# Fitting a helical minibinder to MICA

The starting design is a 66-residue minibinder that rests two helices against a loop-rich face of its target, the Ig-like C1-type domain of human MHC class I polypeptide-related sequence A (MICA).

Target: PMVNVTRSEASEGNITVTCRASGFYPWNITLSWRQDGVSLSHDTQQWGDVLPDGNGTYQTWVATRICQGEEQRFTCYMEHSGNHSTHPVP

Starting binder: NHLSEAERRRLERRRRHLQEFIAVALERIRENRKRGGEEGERKIANAKRNINDAEEMIREIERLLQ

Backbone model:
Amino acid sequence: PMVNVTRSEASEGNITVTCRASGFYPWNITLSWRQDGVSLSHDTQQWGDVLPDGNGTYQTWVATRICQGEEQRFTCYMEHSGNHSTHPVP
Amino acid sequence: NHLSEAERRRLERRRRHLQEFIAVALERIRENRKRGGEEGERKIANAKRNINDAEEMIREIERLLQ
Repeated sequence: PMVNVTRSEASEGNITVTCRASGFYPWNITLSWRQDGVSLSHDTQQWGDVLPDGNGTYQTWVATRICQGEEQRFTCYMEHSGNHSTHPVP
Repeated sequence: NHLSEAERRRLERRRRHLQEFIAVALERIRENRKRGGEEGERKIANAKRNINDAEEMIREIERLLQ
């Protein structure tokens, strides 16, 4: 799967970080945010639906709000088809 | 069935997105059938795979919403 992490402009000292996964098949995937290597609570994250892209593959996203300046503590964790990867906030 | 209101709204939104996707994908299949060729057949097969999965997802969503 392709994974891309983006961040929003700051608002009141917070930013939204979004992790997007695309080009994967089958549609089953785990995508979540971790702080200092520990998964964030479910209530602090927002997930997009896993949706088809029309090219035979799927796409989805997960987002959370973090304090500006703390980006290095956060990583996006992805697991798909027995493989996993982590992706830092750029 | 003990769905929260937020969970119910998320499932309904997902069903709607999948239904809209299927409508567009079917139109693209009709267009690719007119063009033909190996690339046209490959695009049709890819779209059908997505449509079949989307239909299964919709059926599961409808089960959860009952």

On the binder's helix 1, R10 and R14 meet target D49, while L18 and F21 lie against target P52. Helix 2 contacts the target's G54–Y58 stretch and its Y25 and W27 rings. Residues belong to the binder unless marked as the target's.

All structures and outcomes here are computed from predicted complexes and their interfaces, not measured. Each design is made from, and compared with, the best so far, called the reference.

## Design 1

Problem: R14 leans on target D49, H17 grazes target D49 and L51, and N50 hydrogen-bonds to the target's G54–T57 backbone. What follows from R14->H, H17->R and N50->G?

Solution: The design ranks lower, with no reliable pose. Glycine cannot replace asparagine's side-chain hydrogen bonds, which this starting interface may need.

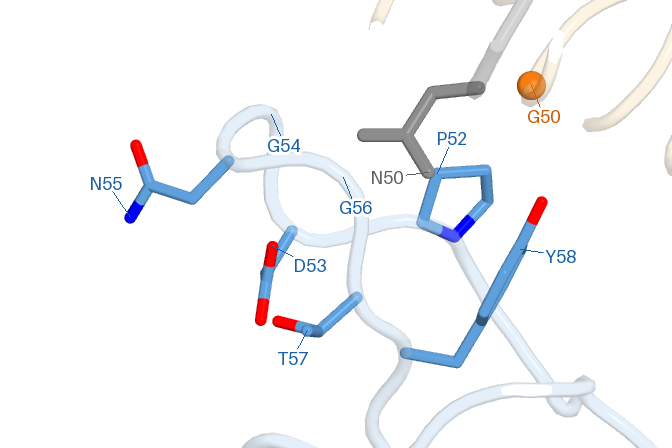
N50->G beside target P52–Y58, with the old side chain gray, the new orange and target residues blue. Only one of the repeated predictions is pictured each time, with dashes for its possible hydrogen bonds; the description keeps to bonds found in a majority of the models.

## Design 2

Problem: F21 touches target P52 and G54, and N46 touches target N55 and G56. How do F21->Y and N46->Y fare?

Solution: The calculation disfavors the pair and leaves the binder's placement uncertain. The added hydroxyl at 21 or the bulky ring at 46 may fit this loop poorly.

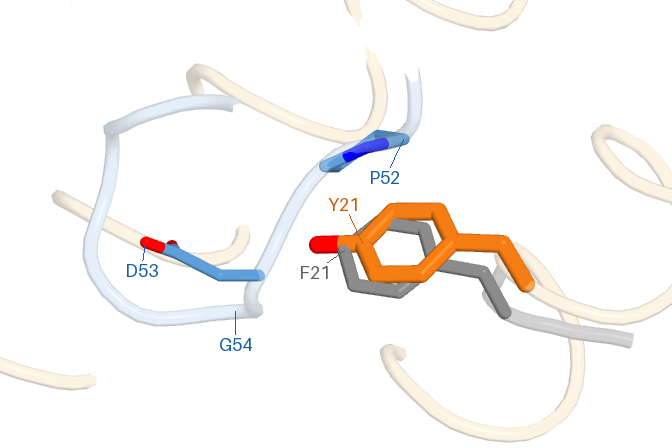
F21->Y near target P52, D53 and G54.

## Design 3

Problem: Along helix 1, R14 meets target D49, while L18 and F21 share target P52. What happens with R14->Y, L18->M and F21->L?

Solution: This combination ranks lower, and its contacts cannot be trusted. Aromatic rings often stack well on proline, so losing F21 is one plausible cost.

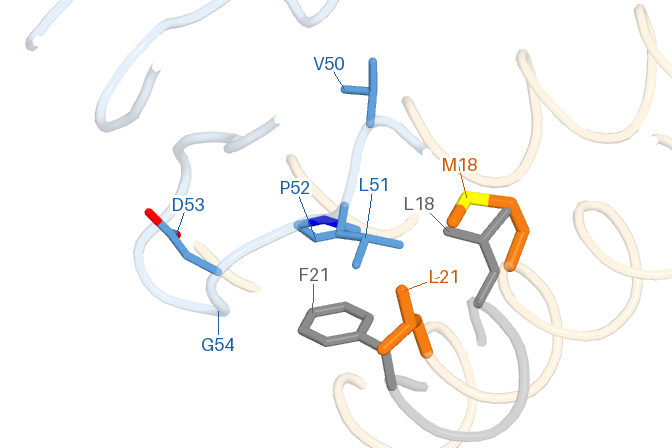
F21->L and L18->M alongside target V50–G54.

## Design 4

Problem: On helix 2, N46 rests against target N55 and G56, whereas N52 has no lasting target contact. Where do N46->H and N52->T leave the ranking?

Solution: It stays about level, and neither change is kept. With no dependable pose, there are no contacts to explain the tie.

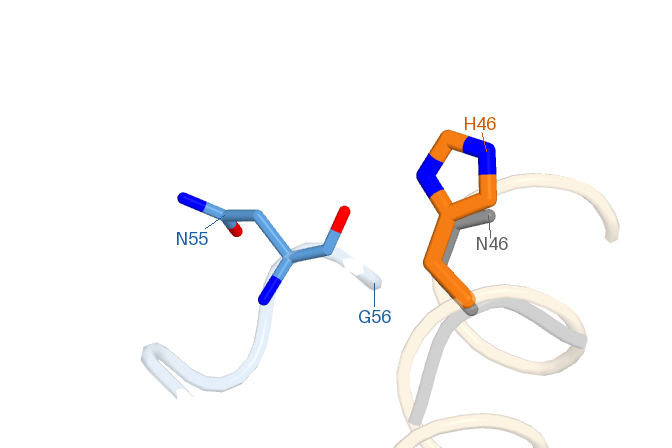
N46->H next to target N55 and G56.

## Design 5

Problem: N46 touches target N55 and G56, while R49 lies against target Y25 and hydrogen-bonds to the backbone of target G56. What do N46->I and R49->Q do?

Solution: They are disfavored, and the pose is unresolved. Glutamine may lack arginine's reach, or branched, nonpolar isoleucine may sit awkwardly by the polar loop.

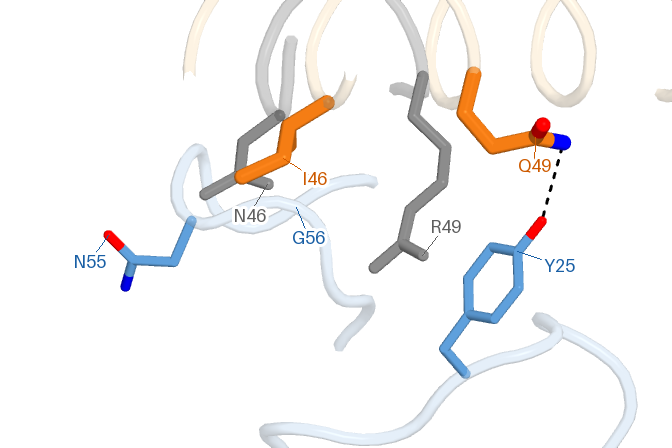
R49->Q and N46->I with target Y25, N55 and G56.

## Design 6

Problem: H17 brushes target D49 and L51, D53 hydrogen-bonds to target Y58, and M57 contacts target W27 and Y58. How does the calculation treat H17->W, D53->V and M57->V?

Solution: It ranks them lower and finds no convincing placement. Valine offers neither aspartate's hydrogen bonding nor methionine's length, which may matter beside these rings.

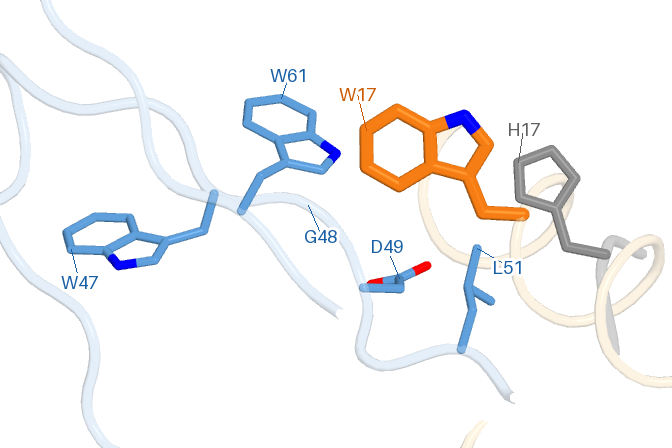
H17->W near target W47, D49, L51 and W61.

## Design 7

Problem: N46 sits against target N55 and G56, and A54, farther along helix 2, makes no consistent target contact. What comes of N46->R and A54->F?

Solution: The design ranks far higher and becomes the reference. R46 keeps the same neighbors, while F54 settles against target P52 and Y58. The binder shifts, so D53 gains a hydrogen bond to target Y25 and F21 trades target G54 for L51. L18 leaves target P52, and R49 loses its backbone hydrogen bond. The new ring plausibly fills a hydrophobic gap that alanine leaves open, although neither change is tested alone.

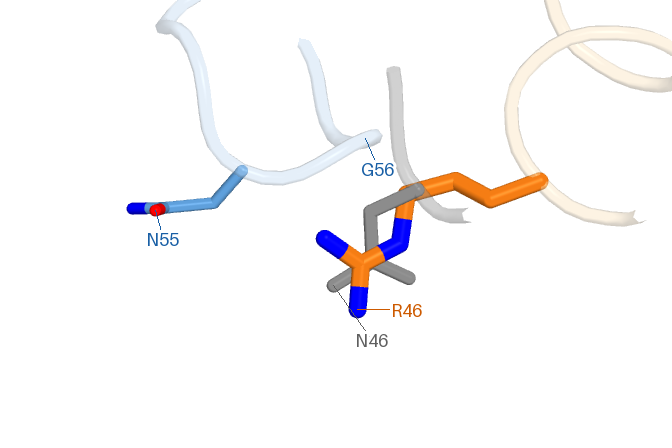
N46->R beside target N55 and G56.

## Design 8

Problem: R14 now forms a salt bridge with target D49 and a hydrogen bond to the backbone of target V50. F54 contacts target P52 and Y58. What about R14->H and F54->Y?

Solution: The pair is disfavored. H14 retains the hydrogen bond without the salt bridge, and Y54 keeps both neighbors. R49 regains its backbone bond, but N50 loses hydrogen bonds to target G56 and Y58, and F21 leaves target L51. The missing charge pair or the extra hydroxyl could be responsible.

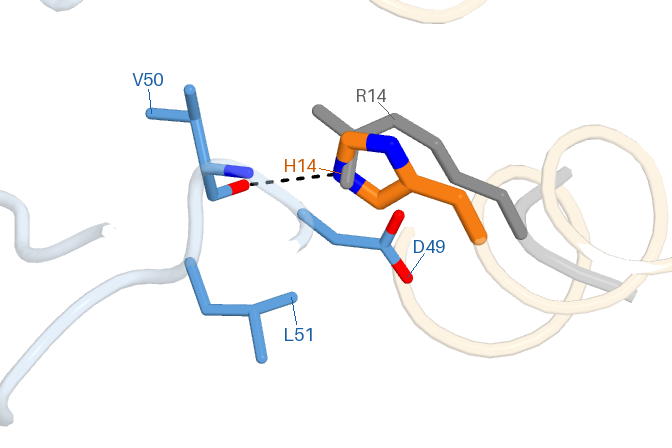
R14->H with target D49, V50 and L51.

## Design 9

Problem: R46 meets target N55 and G56, R49 skims target Y25, and F54 lies on target P52 and Y58. Where do R46->E, R49->Q and F54->L rank?

Solution: They rank far lower, without a credible pose. Leucine may cover the hydrophobic patch less well than a ring, though replacing two positive charges with one negative could also contribute.

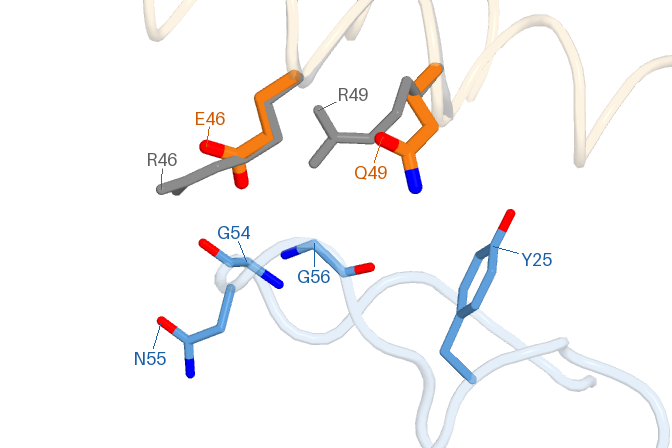
R46->E and R49->Q near target Y25 and G54–G56, with the old binder overlaid on the new pose.

## Design 10

Problem: R14 engages target D49 and the backbone of target V50, while G40 on helix 2 has no regular target partner. What is the effect of R14->Q and G40->A?

Solution: The calculation strongly disfavors them. Q14 still touches target D49 but loses both the salt bridge and the hydrogen bond, and A40 stays uninvolved. N50 loses its bond to target G56, and F54 leaves target Y58. New hydrogen bonds, from E7 to target H42 and R46 to target G54, apparently cannot compensate. The losses at 14 seem the likeliest cause.

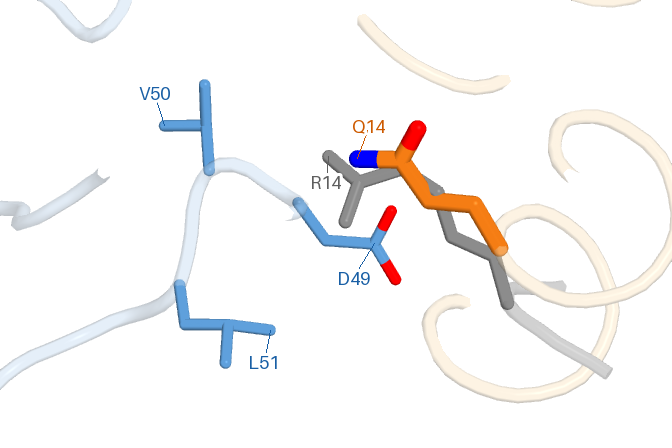
R14->Q facing target D49, V50 and L51.

## Design 11

Problem: R14 holds target D49 and V50, H17 has no stable target contact, and N50 hydrogen-bonds to target G56 and Y58. How do R14->H, H17->R and N50->G fare on this reference?

Solution: They rank higher and are carried forward. H14 touches target D49 and V50 and preserves the backbone hydrogen bond, while R17 takes over the salt bridge to target D49. G50 makes no lasting contact, and F21 leaves target L51.

These same changes are disfavored in Design 1, so context matters. With R46 and F54 present, the interface may depend less on N50. R17 may also supply the charge pair that is missing alongside H14 in Design 8.

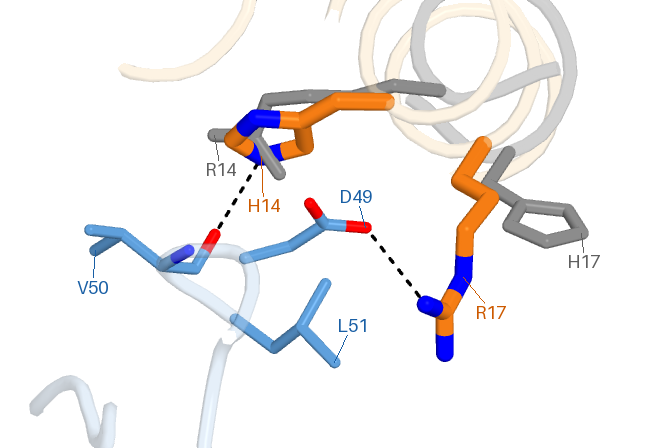
R14->H and H17->R by target D49, V50 and L51.

## Design 12

Problem: R46 no longer contacts the target consistently, and M57 rests on target W27 and Y58. What results from R46->S and M57->L?

Solution: The design ranks far lower and cannot be placed reliably. Branched leucine may fit the two rings less well than flexible methionine, though an indirect role for R46 remains possible.

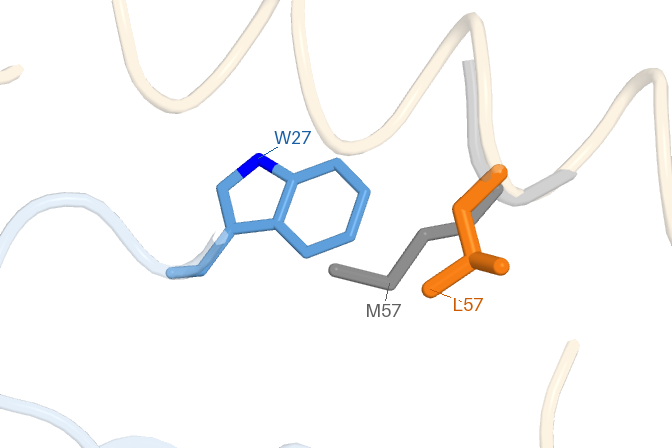
M57->L beside target W27, with the old binder superimposed on the new pose.

## Design 13

Problem: V24 and A25 sit on helix 1, neither in sustained contact with the target. How do V24->K and A25->S compare?

Solution: The calculation favors them, and both join the reference. Neither new residue engages the target, so contacts do not explain the gain.

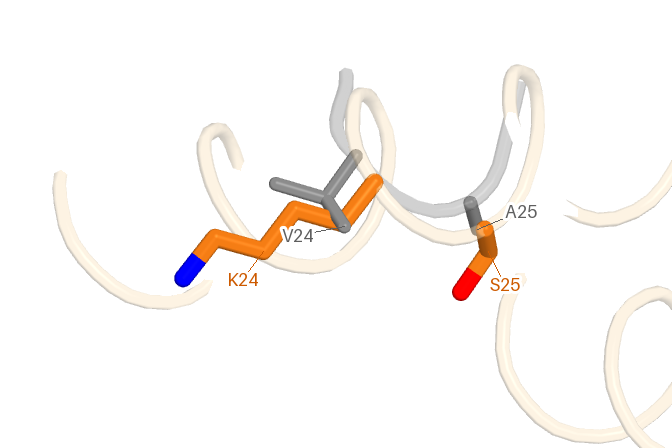
V24->K and A25->S, with no target residue near enough to draw.

## Design 14

Problem: H14 contacts target D49 and V50, D53 hydrogen-bonds to target Y25 and Y58, and M57 touches target W27, V50 and Y58. What happens with H14->K, D53->Y and M57->Y?

Solution: The set is heavily disfavored, with no clear pose. Two tyrosines may crowd the target's aromatic cluster while removing the carboxylate that accepts its hydrogen bonds.

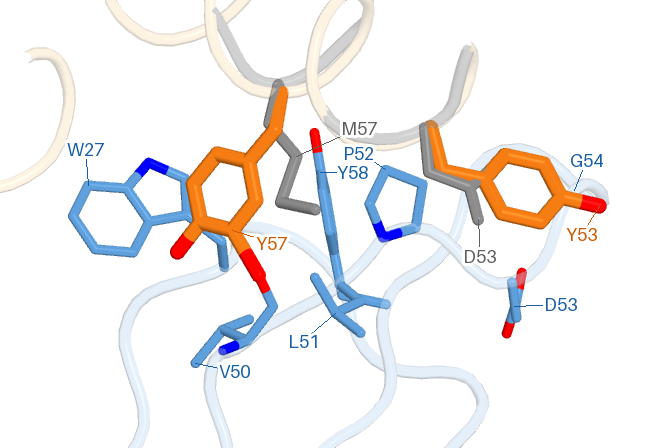
M57->Y and D53->Y near target W27, V50–G54 and Y58, with the old binder overlaid on the new pose.

## Design 15

Problem: L26 and K34 on helix 1 and E60 on helix 2 all lack persistent target contacts. Where do L26->E, K34->R and E60->R land?

Solution: They rank slightly higher and are kept. Only R60 reaches the target, lying against its W27. Arginine pairs well with aromatic rings, which may account for the small gain.

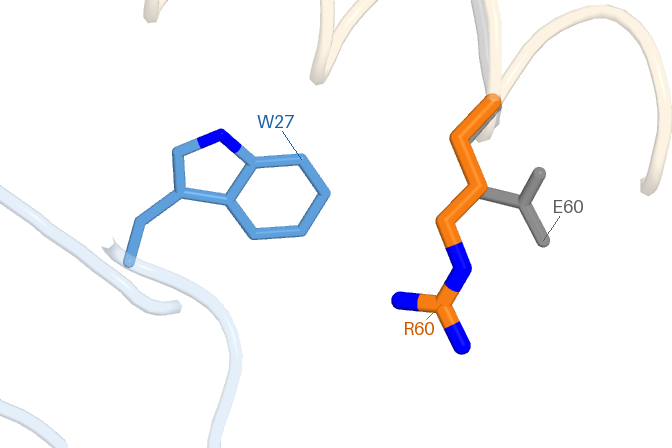
E60->R next to target W27.

## Design 16

Problem: R17 forms a salt bridge with target D49 and touches target L51. E56 hydrogen-bonds to target W27, and M57 meets target W27, V50 and Y58. What do R17->M, E56->W and M57->I bring?

Solution: The design ranks far lower, and its placement is uncertain. Methionine cannot form the salt bridge, tryptophan removes a hydrogen-bond acceptor, and isoleucine adds branching at 57. Any of these could contribute.

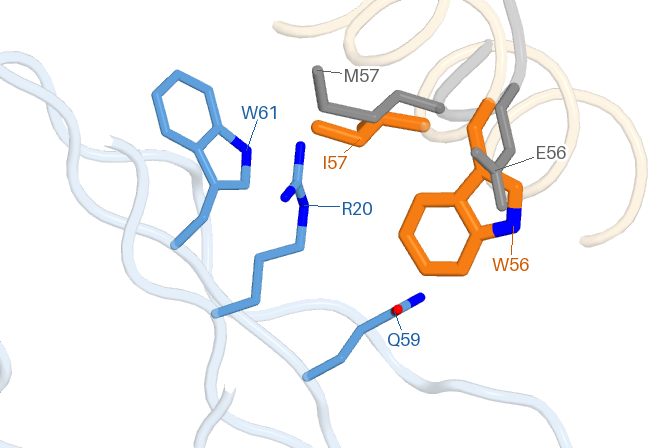
M57->I and E56->W with target R20, Q59 and W61, the old binder superimposed on the new pose.

## What this target wants

The best overall is Design 15, which ranks far higher than the start and has a confidently predicted interface.

Final binder: NHLSEAERRRLERHRRRLQEFIAKSEERIRENRRRGGEEGERKIARAKRGINDFEEMIRRIERLLQ

It carries R14->H, H17->R, V24->K, A25->S, L26->E, K34->R, N46->R, N50->G, A54->F and E60->R.

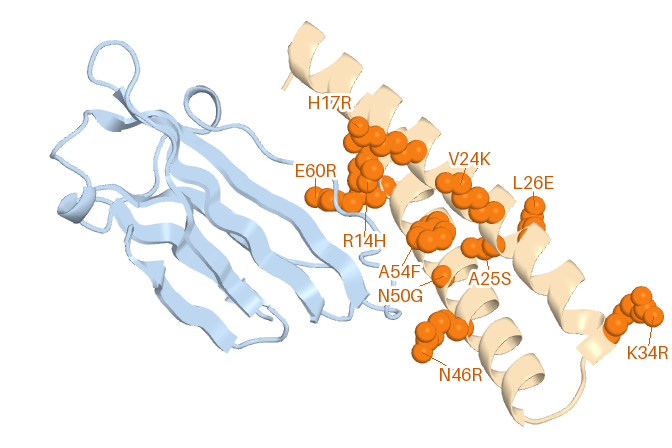
The final complex, with the target pale blue, the binder pale orange and side chains that differ from the start as orange spheres.

On helix 2, the predictions favor side chains that complement the target's rings: phenylalanine at 54 against target P52 and Y58, and flexible methionine at 57 against target W27, V50 and Y58. Polar groups surround this center. D53 hydrogen-bonds to target Y25 and Y58, E56 to target W27, and R49 to the backbone of target G56, while R60 rests on target W27. Arginine at 46 is worth retaining, though its role is unclear.

On helix 1, they favor positive charge near target D49, supplied by R10 and R17, and a hydrogen-bond donor at 14 that reaches the backbone of target V50. F21 covers target P52, and E7 hydrogen-bonds to target H42.

The predictions disfavor designs that put branched or aromatic residues at 57, replace the carboxylate at 53, swap either interface phenylalanine for leucine or tyrosine, shorten R49 to glutamine, or leave neither 14 nor 17 with a salt bridge to target D49. Because every design combines changes, each single-position preference is an inference, and it may shift with the rest of the interface.